# Editing a minibinder against a Myxococcia dihydrofolate reductase

The starting design was a 67-residue helical minibinder that lay against dihydrofolate reductase from Myxococcia, mainly through its first two helices and the loop between them. All structures here were computed, and each gain or loss in binding is a prediction that no experiment has checked.

Target sequence: MRSVQYHVAITPSGLIAEPDGGVGCFDLTPPGEHLDDYLQSLRAYDTILMGRGTYEFGLKLGVTDPYPWARCLVFSRSLPPDPTGKVQVLATDPVPVVRALREAEGGPIYLCGGGVLASTLLNAGLVDELILKVNPVLLGAGLGLAPGLLAAQALTLISVKPYASGVVRLHYRIGHQASDSAEIR

Starting binder: MRREILVAAIAFFPKREVRYLFKRQAEELAEDGDLENAEAFRRFLEEHPDDDFDKAEAIEFARKVYR

Modelled complex:
Amino acid sequence: MRSVQYHVAITPSGLIAEPDGGVGCFDLTPPGEHLDDYLQSLRAYDTILMGRGTYEFGLKLGVTDPYPWARCLVFSRSLPPDPTGKVQVLATDPVPVVRALREAEGGPIYLCGGGVLASTLLNAGLVDELILKVNPVLLGAGLGLAPGLLAAQALTLISVKPYASGVVRLHYRIGHQASDSAEIR
Amino acid sequence: MRREILVAAIAFFPKREVRYLFKRQAEELAEDGDLENAEAFRRFLEEHPDDDFDKAEAIEFARKVYR
Repeated sequence: MRSVQYHVAITPSGLIAEPDGGVGCFDLTPPGEHLDDYLQSLRAYDTILMGRGTYEFGLKLGVTDPYPWARCLVFSRSLPPDPTGKVQVLATDPVPVVRALREAEGGPIYLCGGGVLASTLLNAGLVDELILKVNPVLLGAGLGLAPGLLAAQALTLISVKPYASGVVRLHYRIGHQASDSAEIR
Repeated sequence: MRREILVAAIAFFPKREVRYLFKRQAEELAEDGDLENAEAFRRFLEEHPDDDFDKAEAIEFARKVYR
């Protein structure tokens, strides 16, 4: 079964973006090794899941295939198909699609965002890992990590990596009752 | 760094991080002996001395440098 990893930059206040969806607030973070590590991790993903806002961000700059080494699925009822056919825009319920992906053969799946798609998949029990790049930036209003999450979900800490930039990478496994901690069972 | 990864980074990353990546790319190209492309990245950075550059221009630059 393939792991779905929600891997995202976040503030200590739990926000992943400014209210308009922009990420300019993260310019306050000094660049460094945390960025190199993130870029290296991207090479391991064979499938990338995006919501409309995440994908549209690149479209405004003329980027229609932002991760060309990977299979990209975009969940949107309003965006047109990618004219090259390389990025699959789906106007359907993401839950059965992602469930099928998790059960198929392949590498890890990158849940790129945003928070609405992430909430949908979290509520369905389809997100296996949470990787938070906690930035040393305090933001009072913005888009949340999982604004539609219906119930609290337990996390098991896998690792923590602090960086000289002030970023702290937190890596959690998301527990579900039958498989929360393989070491316990 | 592969051009495709660089273009994606320009599109999705804050400009300060993009500037860092261009600097790293110039260093890597110089270490690999690709002095013409290394100089092209350095000139872009010199022409944009702060973190406020046009992303569309940066994408066009990245696509032309690697052809």

The binder's helix 1 ran along a largely nonpolar surface, with I5 against target R43 and W69, and F12 among target T54, F57, G58, P66 and Y67. In the following loop, F13 rested on target L35, Y38 and L39, while P14 lay beside target V23, F26 and D27. Helix 2 made polar contacts with target D27 and D36, and helix 4 touched target L61.

Edits always refer to binder residues, and each round was built on the running best.

## Round 1: R16K

R16K ranked about level with the starting design. In helix 2, the arginine had hydrogen-bonded to target D27 and lain against D27, P30 and P31. Lysine kept a bond to the D27 backbone and the contact with P31, while binder P14 slipped off target V23. Arginine's broader contacts apparently added little, and the start remained the running best.

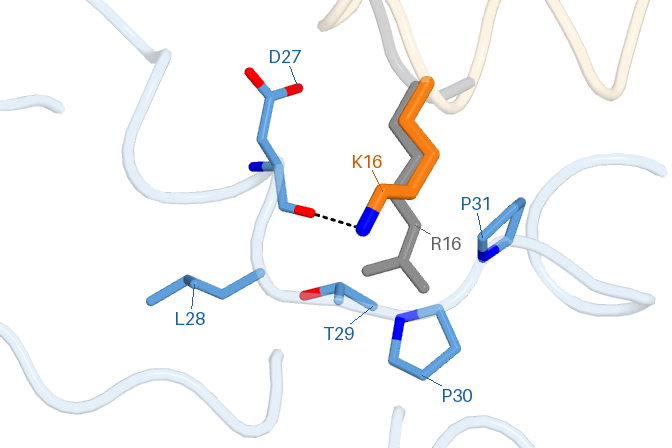
R16K near target D27, P30 and P31, with the old side chain in gray, the new one in orange and target residues in blue. Throughout, dashed lines are the polar contacts of just the one model drawn; some don't hold up in repeat predictions, and the text doesn't count them.

## Round 2: F12A + I59T

With F12A + I59T, the design was expected to be a weaker binder. The helix 1 phenylalanine had filled the space among target T54, F57, G58, P66 and Y67, and I59 in helix 4 had covered target L61. The variant could not be placed reliably, so its new contacts are unknown. Both edits removed nonpolar surface, a plausible cause, though their effects cannot be separated. The pair was dropped.

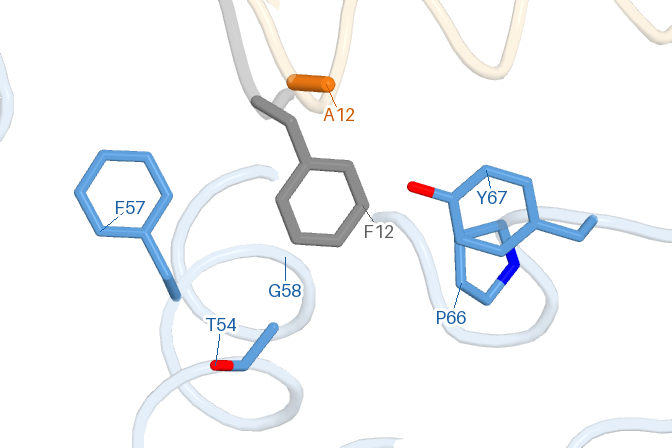
F12A with target T54, F57, G58, P66 and Y67.

## Round 3: F12I + F13M

F12I + F13M ranked worse and was discarded. Again there was no trustworthy bound arrangement to compare with F12's seat near target F57 and Y67, or F13's on target L35, Y38 and L39. Isoleucine and methionine are both hydrophobic, so greasiness alone seemed insufficient. At least one of these positions may need the size and flat face of a phenyl ring.

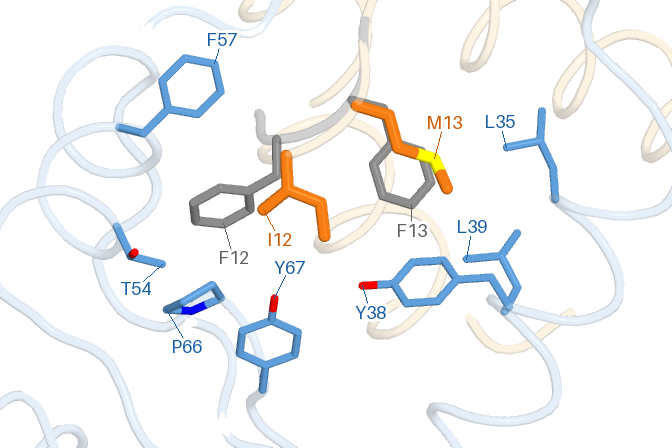
F12I + F13M among target L35, Y38, L39, F57 and Y67.

## Round 4: K15R + L21K

The ranking hardly moved with K15R + L21K. Both sit in helix 2. K15 had bonded to target D27 through its backbone, whereas R15 only grazed that residue. L21 had touched target L35 and L39, and lysine held on to L39 alone, probably using the nonpolar part of its side chain. Binder R16 also lost its backbone bond to D27, and A11 and P14 left target V63 and V23. These contacts seemed dispensable, but the edits brought no gain and were not kept.

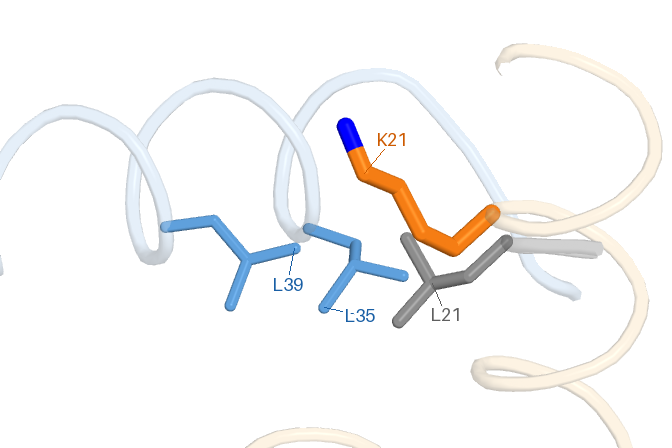
L21K beside target L35 and L39.

## Round 5: K15R

On its own, K15R also ranked about the same as the running best. This time the backbone hydrogen bond to target D27 survived. A main-chain bond does not require a particular side chain, which probably explains why exchanging one long cation for another mattered so little. The lysine stayed.

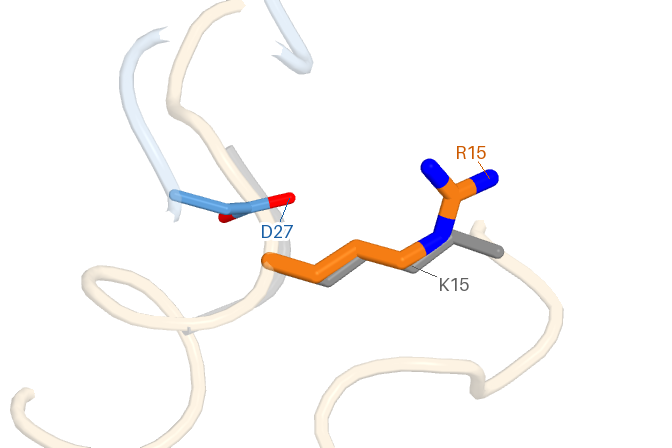
K15R next to target D27.

## Round 6: R24K

R24K was expected to bind about as well as the running best. The helix 2 arginine had formed a salt bridge with target D36, and lysine formed one too. Either positive group evidently suited that carboxylate, and R24 was retained.

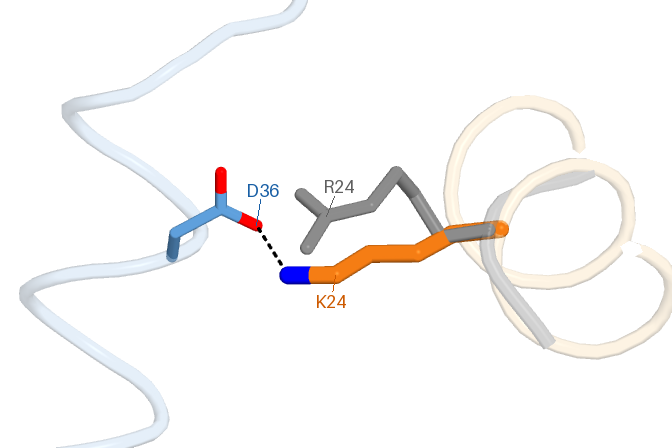
R24K facing target D36.

## Round 7: P14N

P14N ranked better and became the running best. The loop proline had leaned on target V23, F26 and D27. Asparagine gave up V23 and F26 but hydrogen-bonded to D27. Meanwhile, binder K15 and R16 lost their backbone bonds to D27, and I5 reached target L39.

Unlike proline, asparagine can donate hydrogen bonds, which suits a neighboring aspartate. That may explain the gain, although a less constrained loop could also have helped the binder settle.

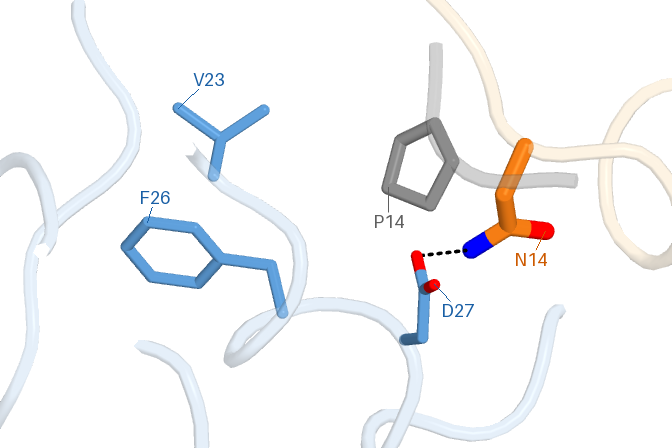
P14N alongside target V23, F26 and D27.

## Round 8: F12H + F13Y

F12H + F13Y gave what was expected to be a weaker binder. In the running best, F12 touched target F57, P66 and Y67. Histidine kept only Y67, to which it also hydrogen-bonded. Tyrosine at 13 held target L35 and Y38 but lost L39.

Both replacements were aromatic but more polar, and the new bond may not have repaid the lost nonpolar packing. Neither edit can be blamed individually, and both phenylalanines stayed.

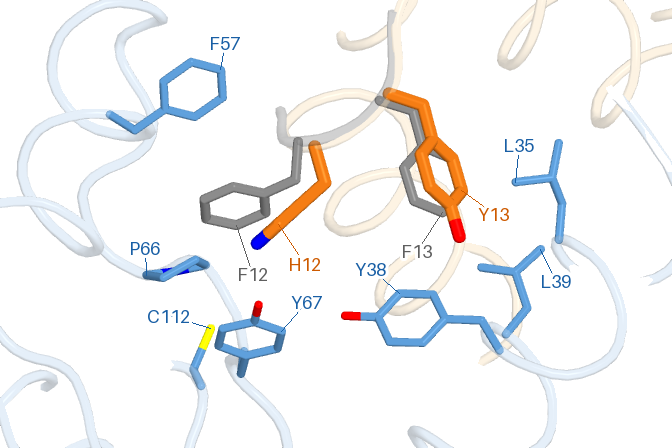
F12H + F13Y with target L35, Y38, L39, F57, P66 and Y67.

## Round 9: I5Y

I5Y left the ranking essentially unchanged. Isoleucine in helix 1 had touched target L39, R43 and W69, and tyrosine kept the latter two. Elsewhere, binder I59 reached target V63, and binder R2 moved away from the like charge of target R43. The site appeared to accept a ring without rewarding it, so I5 remained.

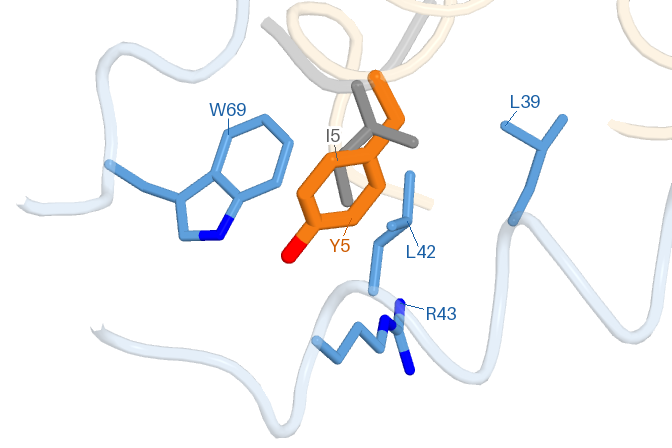
I5Y near target L39, L42, R43 and W69.

## Round 10: A8I + N14L

Together, A8I + N14L ranked on a par with the running best. In helix 1, A8 had touched only target Y67, while isoleucine reached L42, P66, Y67 and W69. In the loop, leucine lost asparagine's hydrogen bond to target D27 and lay against V23, F26 and D27, much as proline had. Either both edits were neutral or they offset each other, and the pair was not adopted.

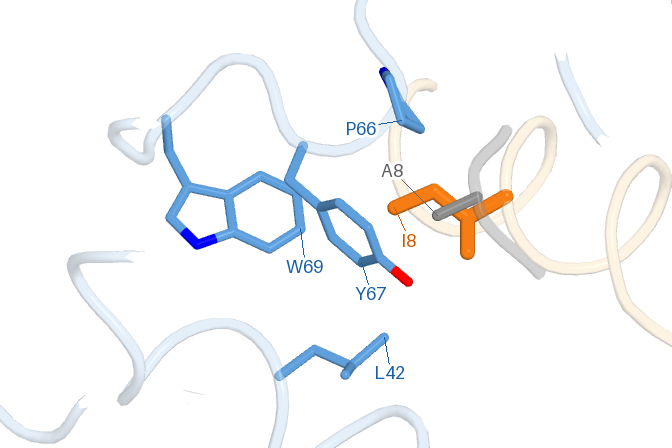
A8I among target L42, P66, Y67 and W69.

## Round 11: A8I

A8I alone was expected to be a stronger binder, and it became the running best. Isoleucine again extended alanine's contact with target Y67 to L42, P66 and W69. Binder I5 also reached target L42, and R2 came against target R43. The branched side chain probably filled a hydrophobic hollow that a methyl group had left mostly empty.

This suggests that N14L had canceled the benefit in round 10. Asparagine now looked preferable to both leucine and proline at 14, consistent with a role for its bond to D27.

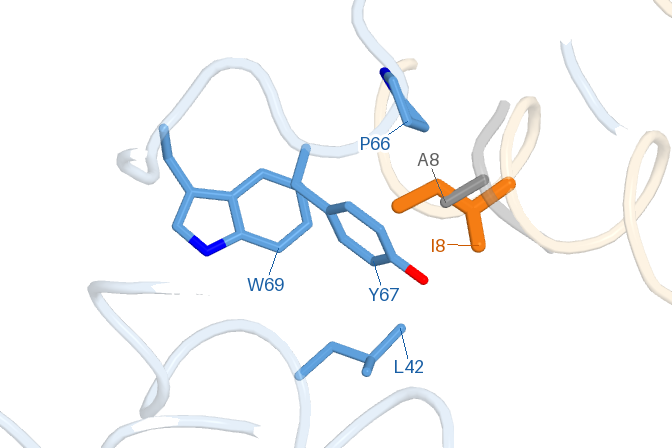
A8I with target L42, P66, Y67 and W69 around it.

## Round 12: R16K

Tried on the updated design, R16K ranked neither better nor worse. Arginine had bonded to the backbones of target D27 and T29 and touched P31, while lysine kept only the D27 bond. Binder I5 and I8 also lost touch with target L42. As in round 1, arginine's additional contacts seemed to count for little, and the running best stood.

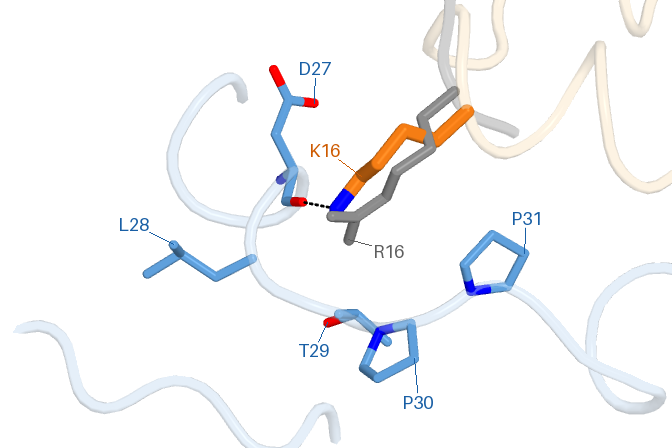
R16K beside the target loop from D27 to P31.

## Round 13: E4D + A11I

The helix 1 pair E4D + A11I ranked better and was carried forward. Aspartate kept glutamate's contacts with target P68 and W69 and added a salt bridge to R43. A11 had only brushed target F57, L61 and V63, whereas isoleucine settled against all of them and G58. Neighboring binder F12 gave up target G58 and P66.

Both changes made chemical sense, with an acid meeting a base and a larger hydrophobe covering a nonpolar patch. Because they came together, this round could not assign the credit.

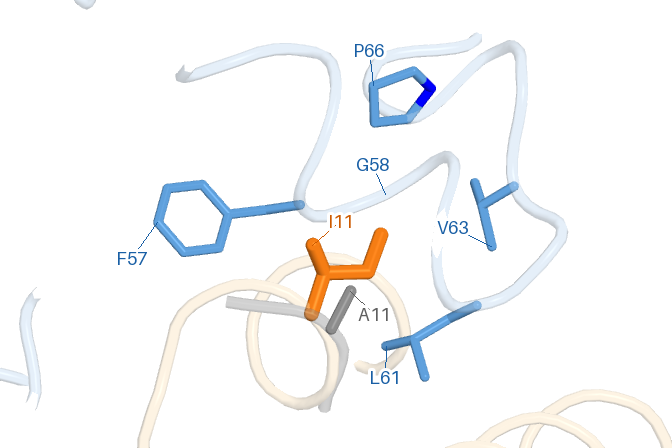
A11I against target F57, G58, L61 and V63.

## Round 14: A56R

A56R was expected to be neither a stronger nor a weaker binder. The helix 4 alanine had scarcely reached target L61. Arginine lay against it and hydrogen-bonded to the backbone of target K60, while binder V7 lost target V63. A bond at the edge of an interface competes with water and restrains a flexible side chain, which may be why nothing was gained. A56 stayed.

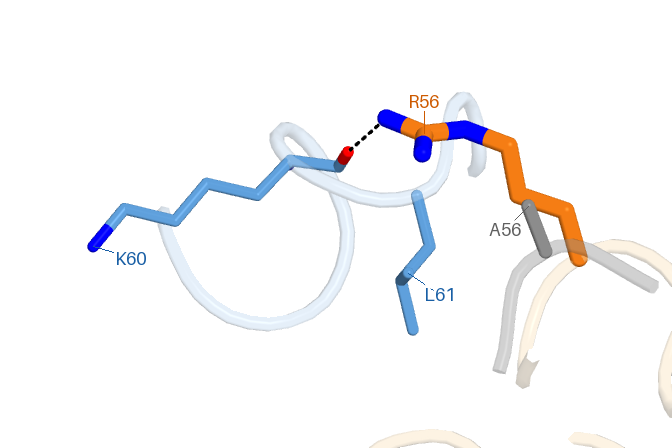
A56R near target K60 and L61.

## Round 15: D4P

D4P ranked about even with the running best and was not kept. Proline, often tolerated at the start of a helix, preserved the contacts with target P68 and W69 but lost the salt bridge to R43. Binder M1 picked up W69, while R2 and I11 left target R43 and L61. The bridge therefore looked optional. That hints that A11I mattered more in round 13, though it was never tested alone.

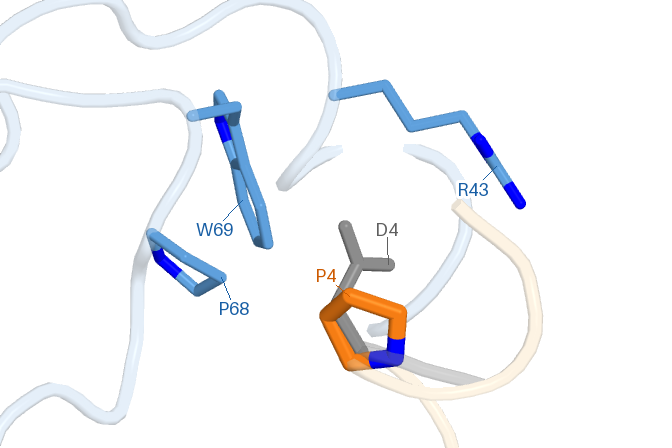
D4P with target R43, P68 and W69.

## Round 16: Y20D

With Y20D, the design ranked worse. The helix 2 tyrosine had spanned target P31, G32 and L35 and hydrogen-bonded to D36. Aspartate reached only P31, and a new bond from binder R63 to the backbone of target G62 did not compensate. Losing the ring and its hydroxyl probably hurt, as may placing an acid near target E33 and D36. Y20 was retained.

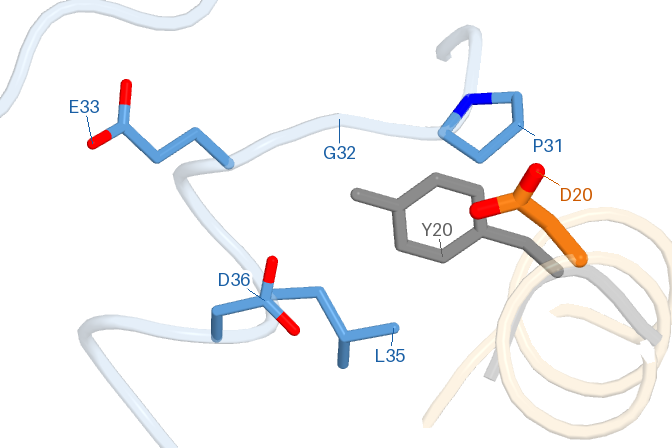
Y20D near target P31, G32, E33, L35 and D36.

## The overall best

The best design came from round 13 and carried E4D + A8I + A11I + P14N. It ranked far better than the start, and its interface was predicted with confidence.

Final binder: MRRDILVIAIIFFNKREVRYLFKRQAEELAEDGDLENAEAFRRFLEEHPDDDFDKAEAIEFARKVYR

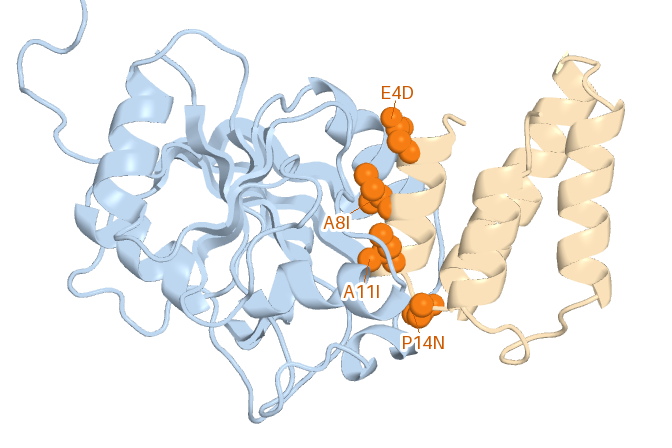
The final complex, with the target in pale blue, the binder in pale orange and side chains that differ from the start as orange spheres.

## What this target wants

The predictions favor a well-filled hydrophobic face on binder helix 1 and the following loop. Isoleucine at 8 suited the hollow formed by target L42, P66, Y67 and W69. Isoleucine at 11, on target F57, L61 and V63, had less direct support. Phenylalanine is the safest choice at 12, by target T54 and F57, and at 13, on target L35, Y38 and L39. Every variant that changed F12 ranked worse, although each carried a second edit.

Around that core, the predictions favor partners for the target's aspartates: asparagine at binder 14 for D27, and tyrosine at 20 for D36 and the adjoining P31, G32 and L35. Either arginine or lysine served at 24. Binder positions 4, 5, 15, 16, 21 and 56 tolerated the alternatives tried, and a new polar contact did not guarantee a gain.

The predictions argue against shrinking the phenylalanine pair or making it more polar, putting a nonpolar residue at 14, or replacing Y20 with a short acid.